Student: The target is the Photosynthesis system II assembly factor Ycf48/Hcf136-like domain-containing protein from the Chryseobacterium group.

Target sequence: MSQIIKFKENYIRICSTNSSHLLQSTDRGKSWELLFDGTFMMNSIMKIACDDKIILLDSNKGYFISKSGMFWIKYVDLEQIEDLADEN

Starting minibinder sequence: QNRSILAAVLFKENGRVYLHILLTDGEPLPFSLKESQVNEIIEAFDKYDLPDPEKFEKLLDKIDEIVKQ

This is the structural model for those sequences.
């Protein structure tokens, strides 16, 4: 059973037939469409979580974060990423 | 036949920063970045509402501009 999270009124889950994919639903789970194809970066997405601003993706290649579900930053070092990103 | 950004990943490998963009036709566009360029790239993606095809060329133009600095 794949985990479903809610992010900015949309549902997001790991695709049950391809663990490198995230799916999104904009109709409360009635239909699902591809949100993110991670195949070029990872073999498997293992876990997802979010708050009201970011999505966290735990994969076999490490952690990735996104504010949208489509642009991702590989989370190698919290201090380095925060120093490069403008949080103001 | 409109092409748009399906996904993008910013990552560091071997001391260099890369941006890989996956387009709807499945062809990846790789970019190599300096660490000083990362904030501008992040800001560009925040500004353009993906996957809006009308903003696609503007985002790519902005990325090219940043990379050439």
């Amino acid at each position: 059973m794949s985990q479903i999270i809610k992010f900015k009124e949309n549902y997001i889950r790991i695709c049950s037939t391809n663990s490198s994919h995230l799916l999104q639903s904009t109709d409360r789970g009635k239909s699902w469409e591809l949100l993110f194809d991670g195949t070029f970066m990872m073999n498997s997405i293992m876990k997802i979580a979010c708050d009201d601003k970011i999505i966290l993706l735990d994969s076999n290649k490490g952690y990735f974060i996104s504010k949208s579900g489509m642009f991702w930053i590989k989370y190698v070092d919290l201090e380095q990423i925060e120093d490069l990103a403008d949080e103001n | 036949q409109n092409r748009s950004i399906l996904a993008a990943v910013l990552f560091k490998e071997n001391g260099r920063v890369y941006l890989h963009i996956l387009l709807t036709d499945g062809e990846p566009l790789p970019f190599s970045l300096k660490e000083s360029q990362v904030n501008e790239i992040i800001e560009a993606f925040d500004k353009y509402d993906l996957p809006d095809p009308e903003k696609f060329e503007k985002l790519l133009d902005k990325i090219d501009e940043i990379v050439k600095q």

All structures and effects of sequence changes here are computed predictions rather than measurements.

What does F11D do in the binder's first strand?

Tutor: Binder F11 rests against target M41. With aspartate there, computed binding goes down sharply, and no reliable bound arrangement emerges. The likely reason is that a short, charged side chain cannot cover methionine as an aromatic ring does, and is costly to pull out of water. The starting design remains the current lead.

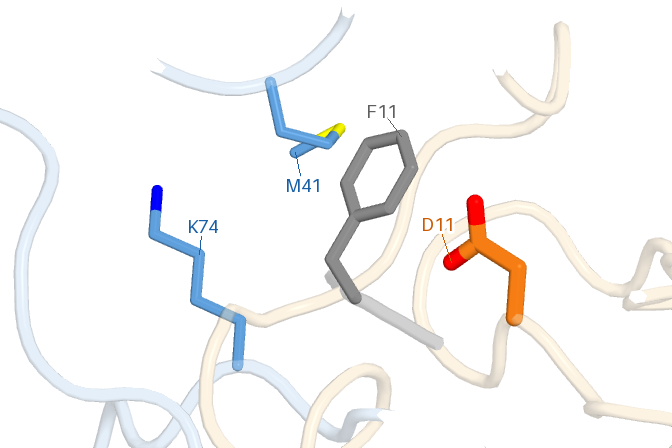
F11D overlaid on the earlier pose near target M41 and K74, with the old side chain gray, the new one orange and target residues blue. The close-ups each come from a single predicted structure, whose polar contacts are dashed; the description keeps to bonds found in a majority of the models.

Student: What about A7S, on the same strand?

Tutor: Binder A7 touches target F36. Serine is predicted to strengthen binding greatly, and this variant becomes the current lead. S7 keeps that contact and adds a hydrogen bond to the backbone of target D37, although binder V9 loses touch with target M41. The hydroxyl probably helps by reaching a polar partner while adding little bulk.

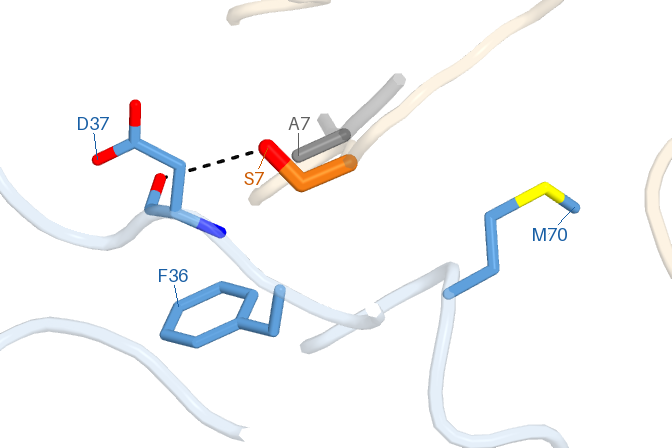
A7S beside target F36, D37 and M70.

Student: With S7 in place, how does A8K fare?

Tutor: Binder A8 forms backbone hydrogen bonds with target M70 and W72 and sits against target F71. Lysine is predicted to be strongly deleterious, leaving the binder's placement uncertain. Backbone pairing brings the chains close here, so there may be no room for a long, charged side chain. A8 stays.

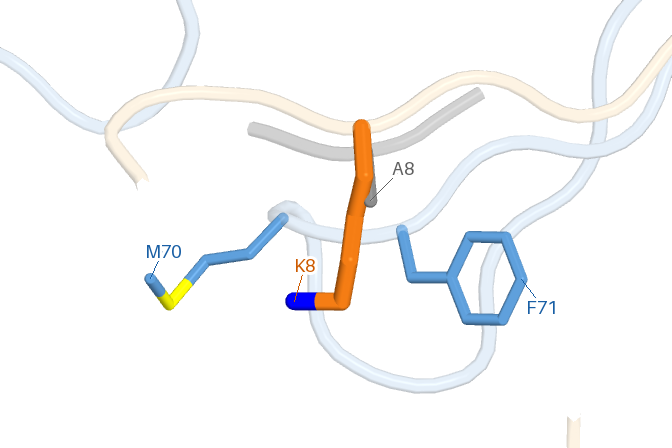
A8K beside target M70 and F71.

Student: What happens with L6N/F45H/D46E/D49N?

Tutor: Binder L6, in the first strand, touches target L34 and D37. In the binder's first helix, F45 meets target F71 and D46 makes a salt bridge with target K67, while loop residue D49 grazes target S68. Computed binding falls steeply, with no dependable complex, so the current lead stands. Making positions 6 and 45 more polar plausibly costs hydrophobic packing, but the individual effects cannot be separated.

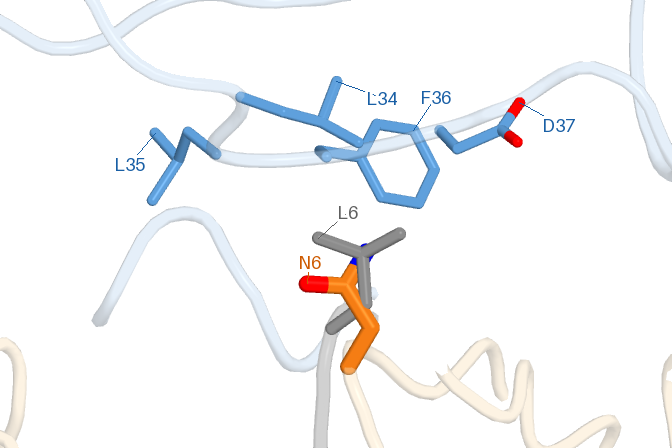
L6N with target L34, L35, F36 and D37.

Student: And S7F/L10V/H20E/L22M?

Tutor: Binder S7 contacts target F36 and bonds to D37. Binder L10 lies against target F71, I73 and I81, pairing its backbone with W72 and K74. On the binder's second strand, H20 touches target F40 and L22 touches target D37. The set is predicted to weaken binding severely and is dropped. Its pose is unresolved, but phenylalanine lacks serine's hydroxyl and valine has less reach than leucine, and either could matter.

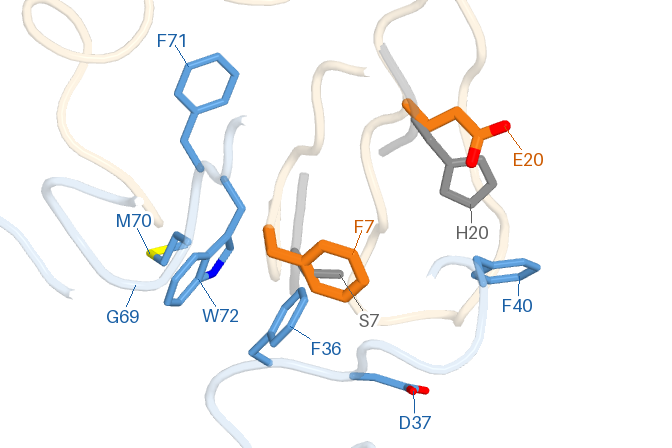
S7F and H20E among target residues including F36, D37 and F40.

Student: How about the consecutive substitutions A8M/V9M/L10R?

Tutor: Binder A8 and L10 pair with the target's backbone, while V9 between them nestles against target F36, F40 and F64. Computed binding goes far down, and the current lead is kept. The binder cannot be placed with confidence. Larger side chains may crowd the paired strands, and arginine would bring charge to a hydrophobic patch.

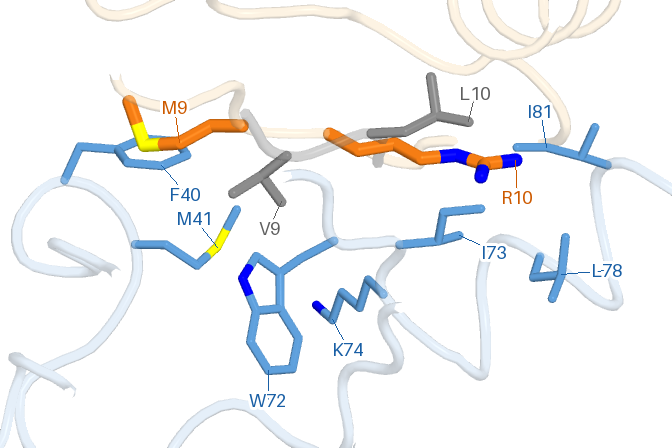
V9M and L10R overlaid on the earlier pose, near target F40, M41, W72 and I73.

Student: What does F11Y/H20K/P28V/K55N give?

Tutor: In the current lead, F11 touches target F40 and M41, and H20 touches F40. Binder P28, in the third strand, and K55, in the second helix, have no lasting target contact. This combination is predicted to be beneficial and becomes the current lead. Y11 meets target M41 and K74, K20 and V28 both meet target F40, and N55 stays off the interface. Binder S7 and L22 also gain contact with F40, and binder V9 regains target M41. Fuller enclosure of the F40 ring may explain the gain, though no single substitution can be credited.

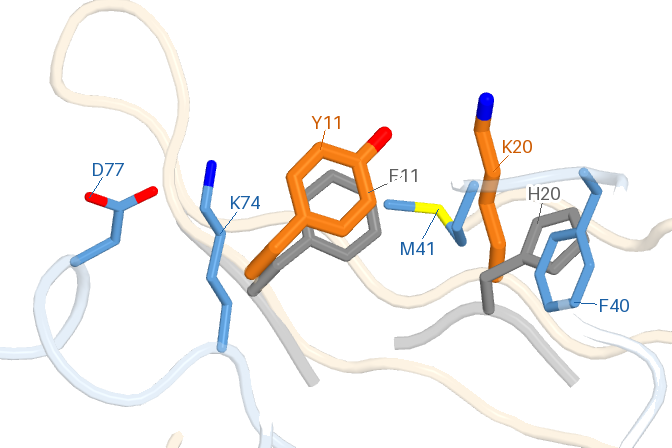
F11Y and H20K with target F40, M41, K74 and D77.

Student: From there, what about L6Q/A8Y/L10Y?

Tutor: Binder L6 touches target L34. Besides pairing backbones, binder A8 touches target F71, and binder L10 touches target F71, I73 and L78. The variant is predicted to be highly deleterious and is set aside, with no trustworthy pose. The tyrosines may be too bulky for the paired strand, and glutamine is a less hydrophobic partner for L34.

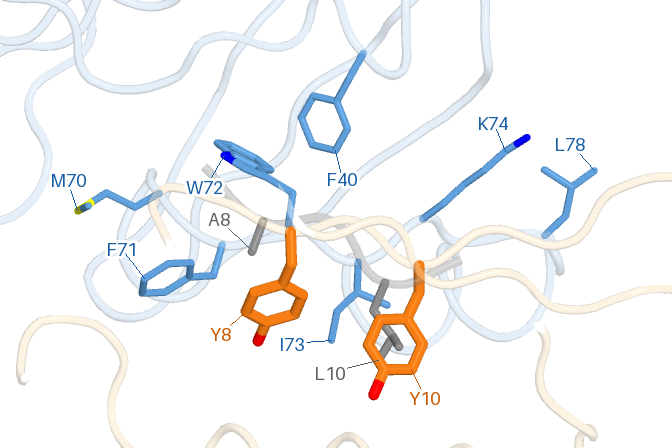
L10Y and A8Y near target M70, F71, W72 and I73.

Student: What is the prediction for S7F/K12R/I42W?

Tutor: Binder S7 touches target F36 and F40 and bonds to D37. Further along that strand, K12 lies against target D77 and L78, while I42 in the binder's first helix covers target F71 and I73. Computed binding drops heavily, so nothing is carried forward. No clear docking emerges, but large rings at 7 and 42 could overfill spaces that smaller residues already occupy well.

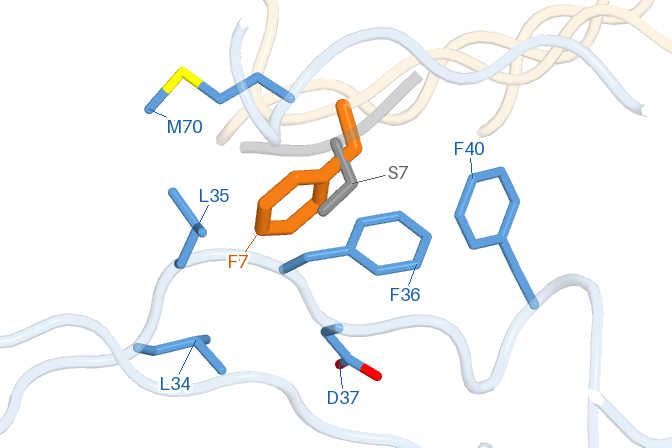
S7F near target L34, F36, D37 and F40.

Student: And L6I/S7W/K20W/E43K?

Tutor: Binder L6 meets target L34, S7 holds its bond to target D37, and K20 meets target F40. E43, in the binder's first helix, makes no persistent contact. These substitutions are predicted to weaken binding greatly, and the current lead holds. W7 touches target F36, D37, F40 and M70 but lacks the hydrogen bond. I6 only brushes target M70, and K43 stays clear. W20 keeps F40, yet binder L22 and V28 lose it, suggesting that the added bulk disrupts the fit around that ring.

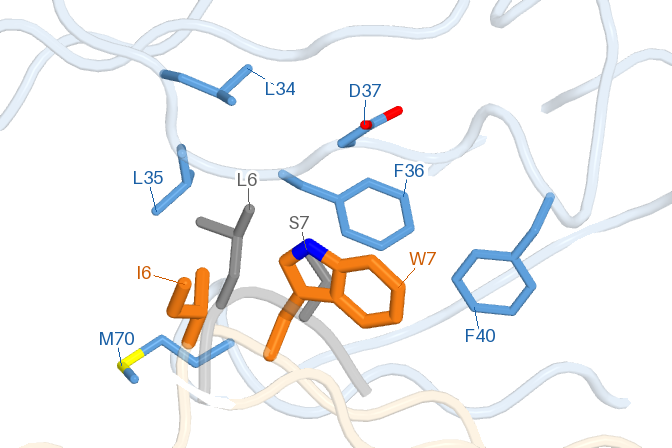
S7W and L6I near target L34, F36, D37, F40 and M70.

Student: How does L6Y/Y11E/K12F/V17M compare?

Tutor: Binder L6 touches target L34, Y11 touches target M41 and K74, and K12 touches target D77 and L78. Binder V17, in the second strand, also reaches L78. Computed binding goes down a long way, and the variant is discarded. Y6 and E11 keep the same partners, while F12 and M17 disengage. Those losses may contribute, and the resemblance to F11D suggests that an acid beside M41 is unfavorable, even with K74 nearby.

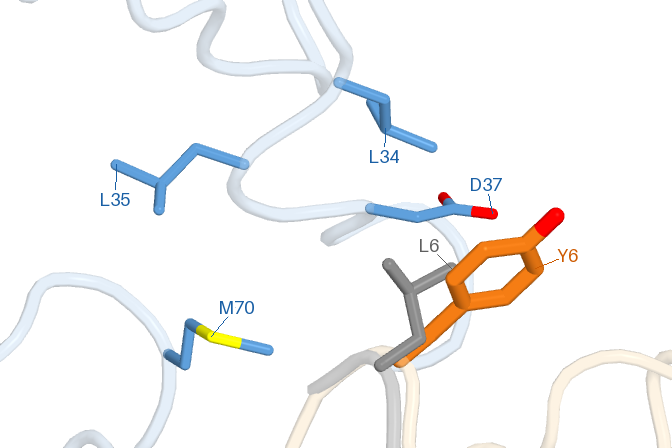
L6Y with target L34, L35, D37 and M70.

Student: What does A8Y do alone?

Tutor: Binder A8 sits against target F71, its backbone bonded to M70 and W72. Tyrosine by itself is predicted to be strongly deleterious and yields no convincing complex, so alanine is retained. Lysine and tyrosine differ chemically but both far exceed alanine in size, which points to limited space.

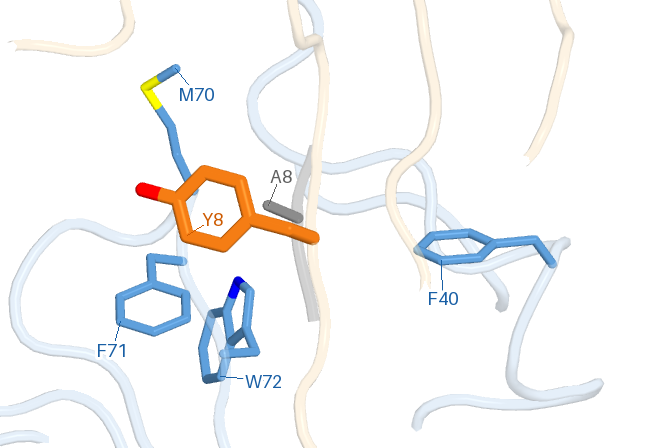
A8Y with target F40, M70, F71 and W72.

Student: And K12R alone?

Tutor: Binder K12 contacts target D77 and L78. Arginine is predicted to be neutral, leaving the current lead in place. R12 has no stable target contact, so those interactions seem dispensable. This also suggests that the loss with S7F/K12R/I42W comes mainly from one or both aromatic substitutions.

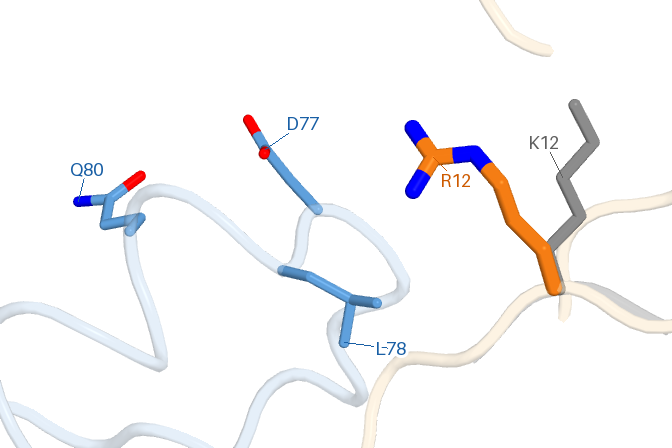
K12R near target D77, L78 and Q80.

Student: What about P51E, in the loop after the binder's first helix?

Tutor: Binder P51 leans on target M70. Computed binding stays about level, and the substitution is not adopted. E51 only skims M70, so close packing from this position appears to contribute little.

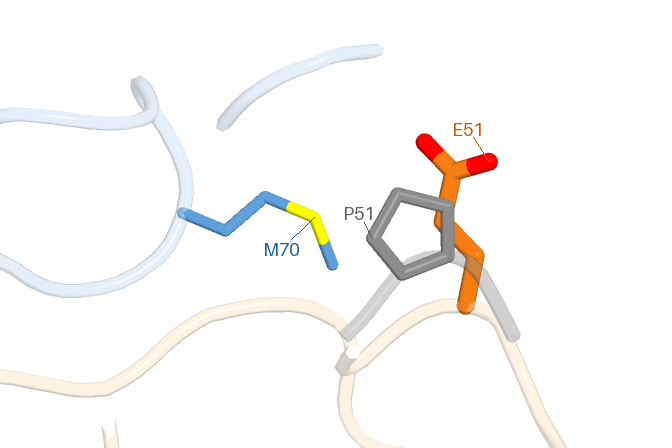
P51E beside target M70.

Student: What comes of L10S/Y11F/K47Y/L50I?

Tutor: Binder L10 covers target F71, I73 and L78, and Y11 meets target M41 and K74. The binder's loop residue L50 touches target M70, while helix residue K47 has no regular partner. The variant is predicted to weaken binding substantially and is not kept. The binder shifts: S10 retains the backbone bonds but packs only against F71, F11 keeps only M41, and Y47 stays free. Neither I50 nor binder P51 holds M70. Backbone pairing apparently needs hydrophobic packing around it, though the blame cannot be assigned to one substitution.

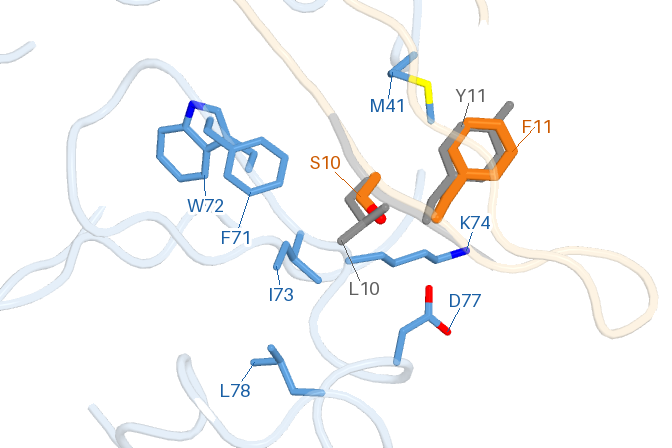
L10S and Y11F near target M41, F71, I73 and K74.

Student: What about S4V/K12E/F56S?

Tutor: Binder K12 touches target D77 and L78, whereas S4, in a binder loop, and F56, in the second helix, make no consistent target contact. Computed binding goes up, making this the current lead. V4 and S56 remain off the interface, and E12 just grazes target V76. The contacts do not explain the gain.

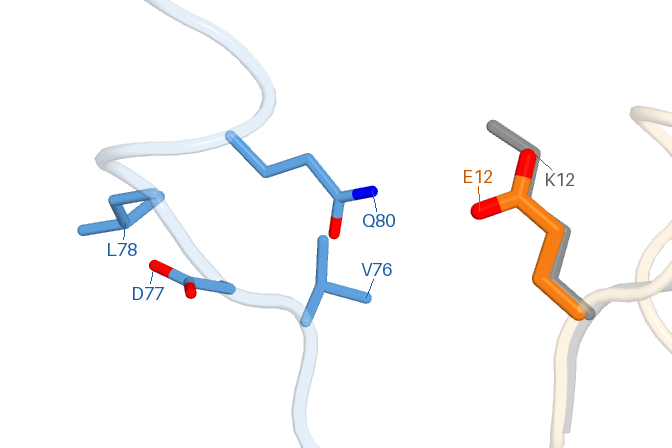
K12E near target V76, D77, L78 and Q80.

Student: On that background, what does F45H do?

Tutor: Binder F45 packs against target F71. Histidine is predicted to be highly deleterious, so F45 stays. H45 still touches F71, and binder L19 gains contact with that ring as binder I42 loses it. The smaller, more polar histidine probably makes a poorer hydrophobic cluster, which may also account for part of the loss with L6N/F45H/D46E/D49N.

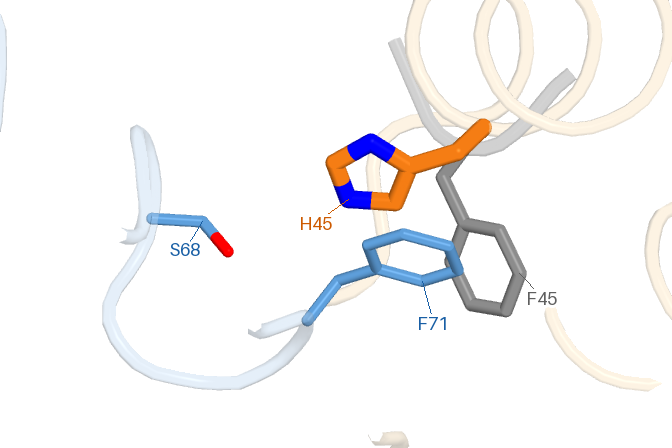
F45H beside target S68 and F71.

Student: How does A8L/V9I/E12W/L50W fare?

Tutor: Binder A8 pairs with the target backbone beside F71, and V9 fits against target F36, F40, M41 and F64. Binder E12 brushes target V76, and L50 touches target M70. Computed binding plunges, with no settled pose, and the current lead is unchanged. Leucine at 8 is a plausible cause given the other large residues there, but the accompanying substitutions may add to the damage.

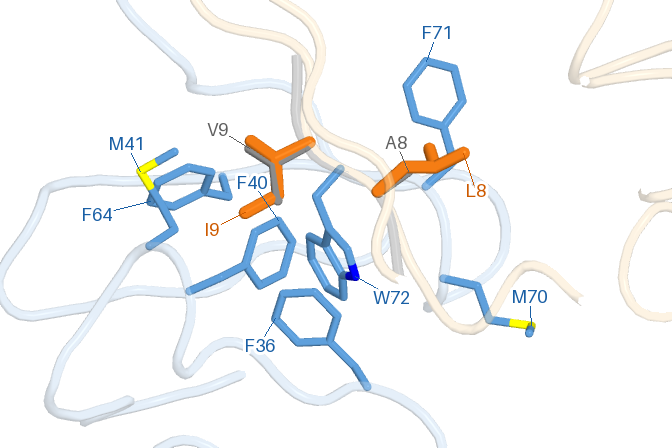
V9I and A8L near target F36, F40, F64 and F71.

Student: And E12M?

Tutor: Binder E12 has only a glancing contact with target V76. Methionine is predicted to be roughly neutral, so E12 remains. M12 makes a backbone hydrogen bond to target D77 and touches target D77, Q80 and I81. Binder L10 also gains I81, while binder I42 loses target I73. As with K12R, contacts at this edge seem to count for little.

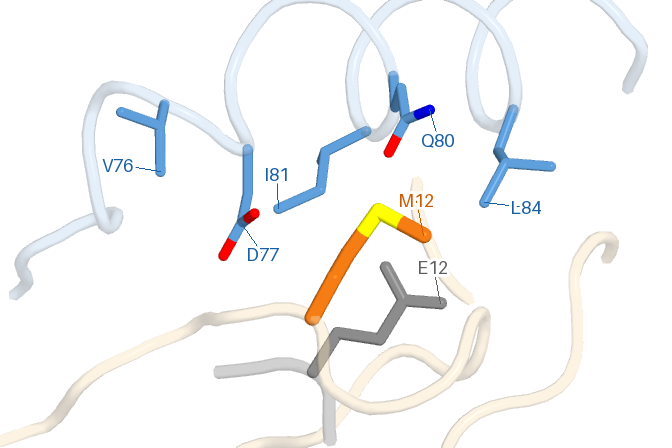
E12M near target V76, D77, Q80 and I81.

Student: Which design is best overall?

Tutor: It is the one carrying A7S, F11Y/H20K/P28V/K55N and S4V/K12E/F56S. Its computed binding is far above that of the start, and its interface is confidently predicted.

Final sequence: QNRVILSAVLYEENGRVYLKILLTDGEVLPFSLKESQVNEIIEAFDKYDLPDPENSEKLLDKIDEIVKQ

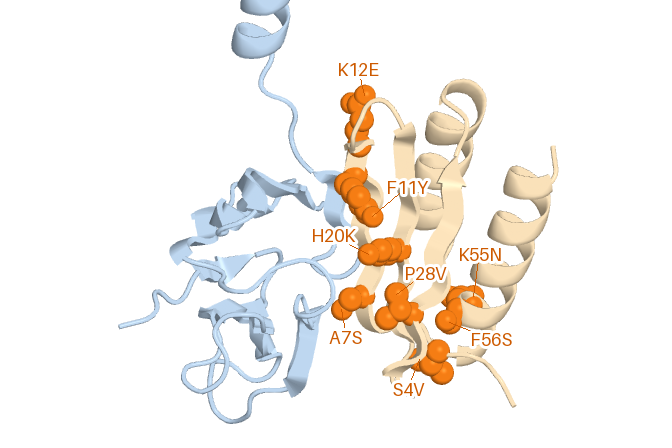
The final complex, with the target pale blue, the binder pale orange and side chains that differ from the start as orange spheres.

Student: So what does this target want from a binder?

Tutor: The predictions favor a strand whose positions 8 and 10 pair with the backbone of target M70, W72 and K74. Along it, they favor serine at 7 to bond with target D37, a small alanine at 8, and an aromatic residue at 11 against target M41. Hydrophobic L6, V9 and L10 cover target L34, the F36/F40/F64 patch and F71/I73, respectively, though the evidence for keeping them comes only from combined substitutions.

Around that strand, the favored design surrounds target F40 with binder K20, L22 and V28, and target F71 with binder I42 and F45. It also retains binder L50 against target M70 and the salt bridge from binder D46 to target K67. Binder positions 12 and 51 appear more forgiving. The predictions argue against bulk at 8, an acid at 11 and a more polar ring at 45, and, less directly, against large rings at 7 or polar side chains at 10.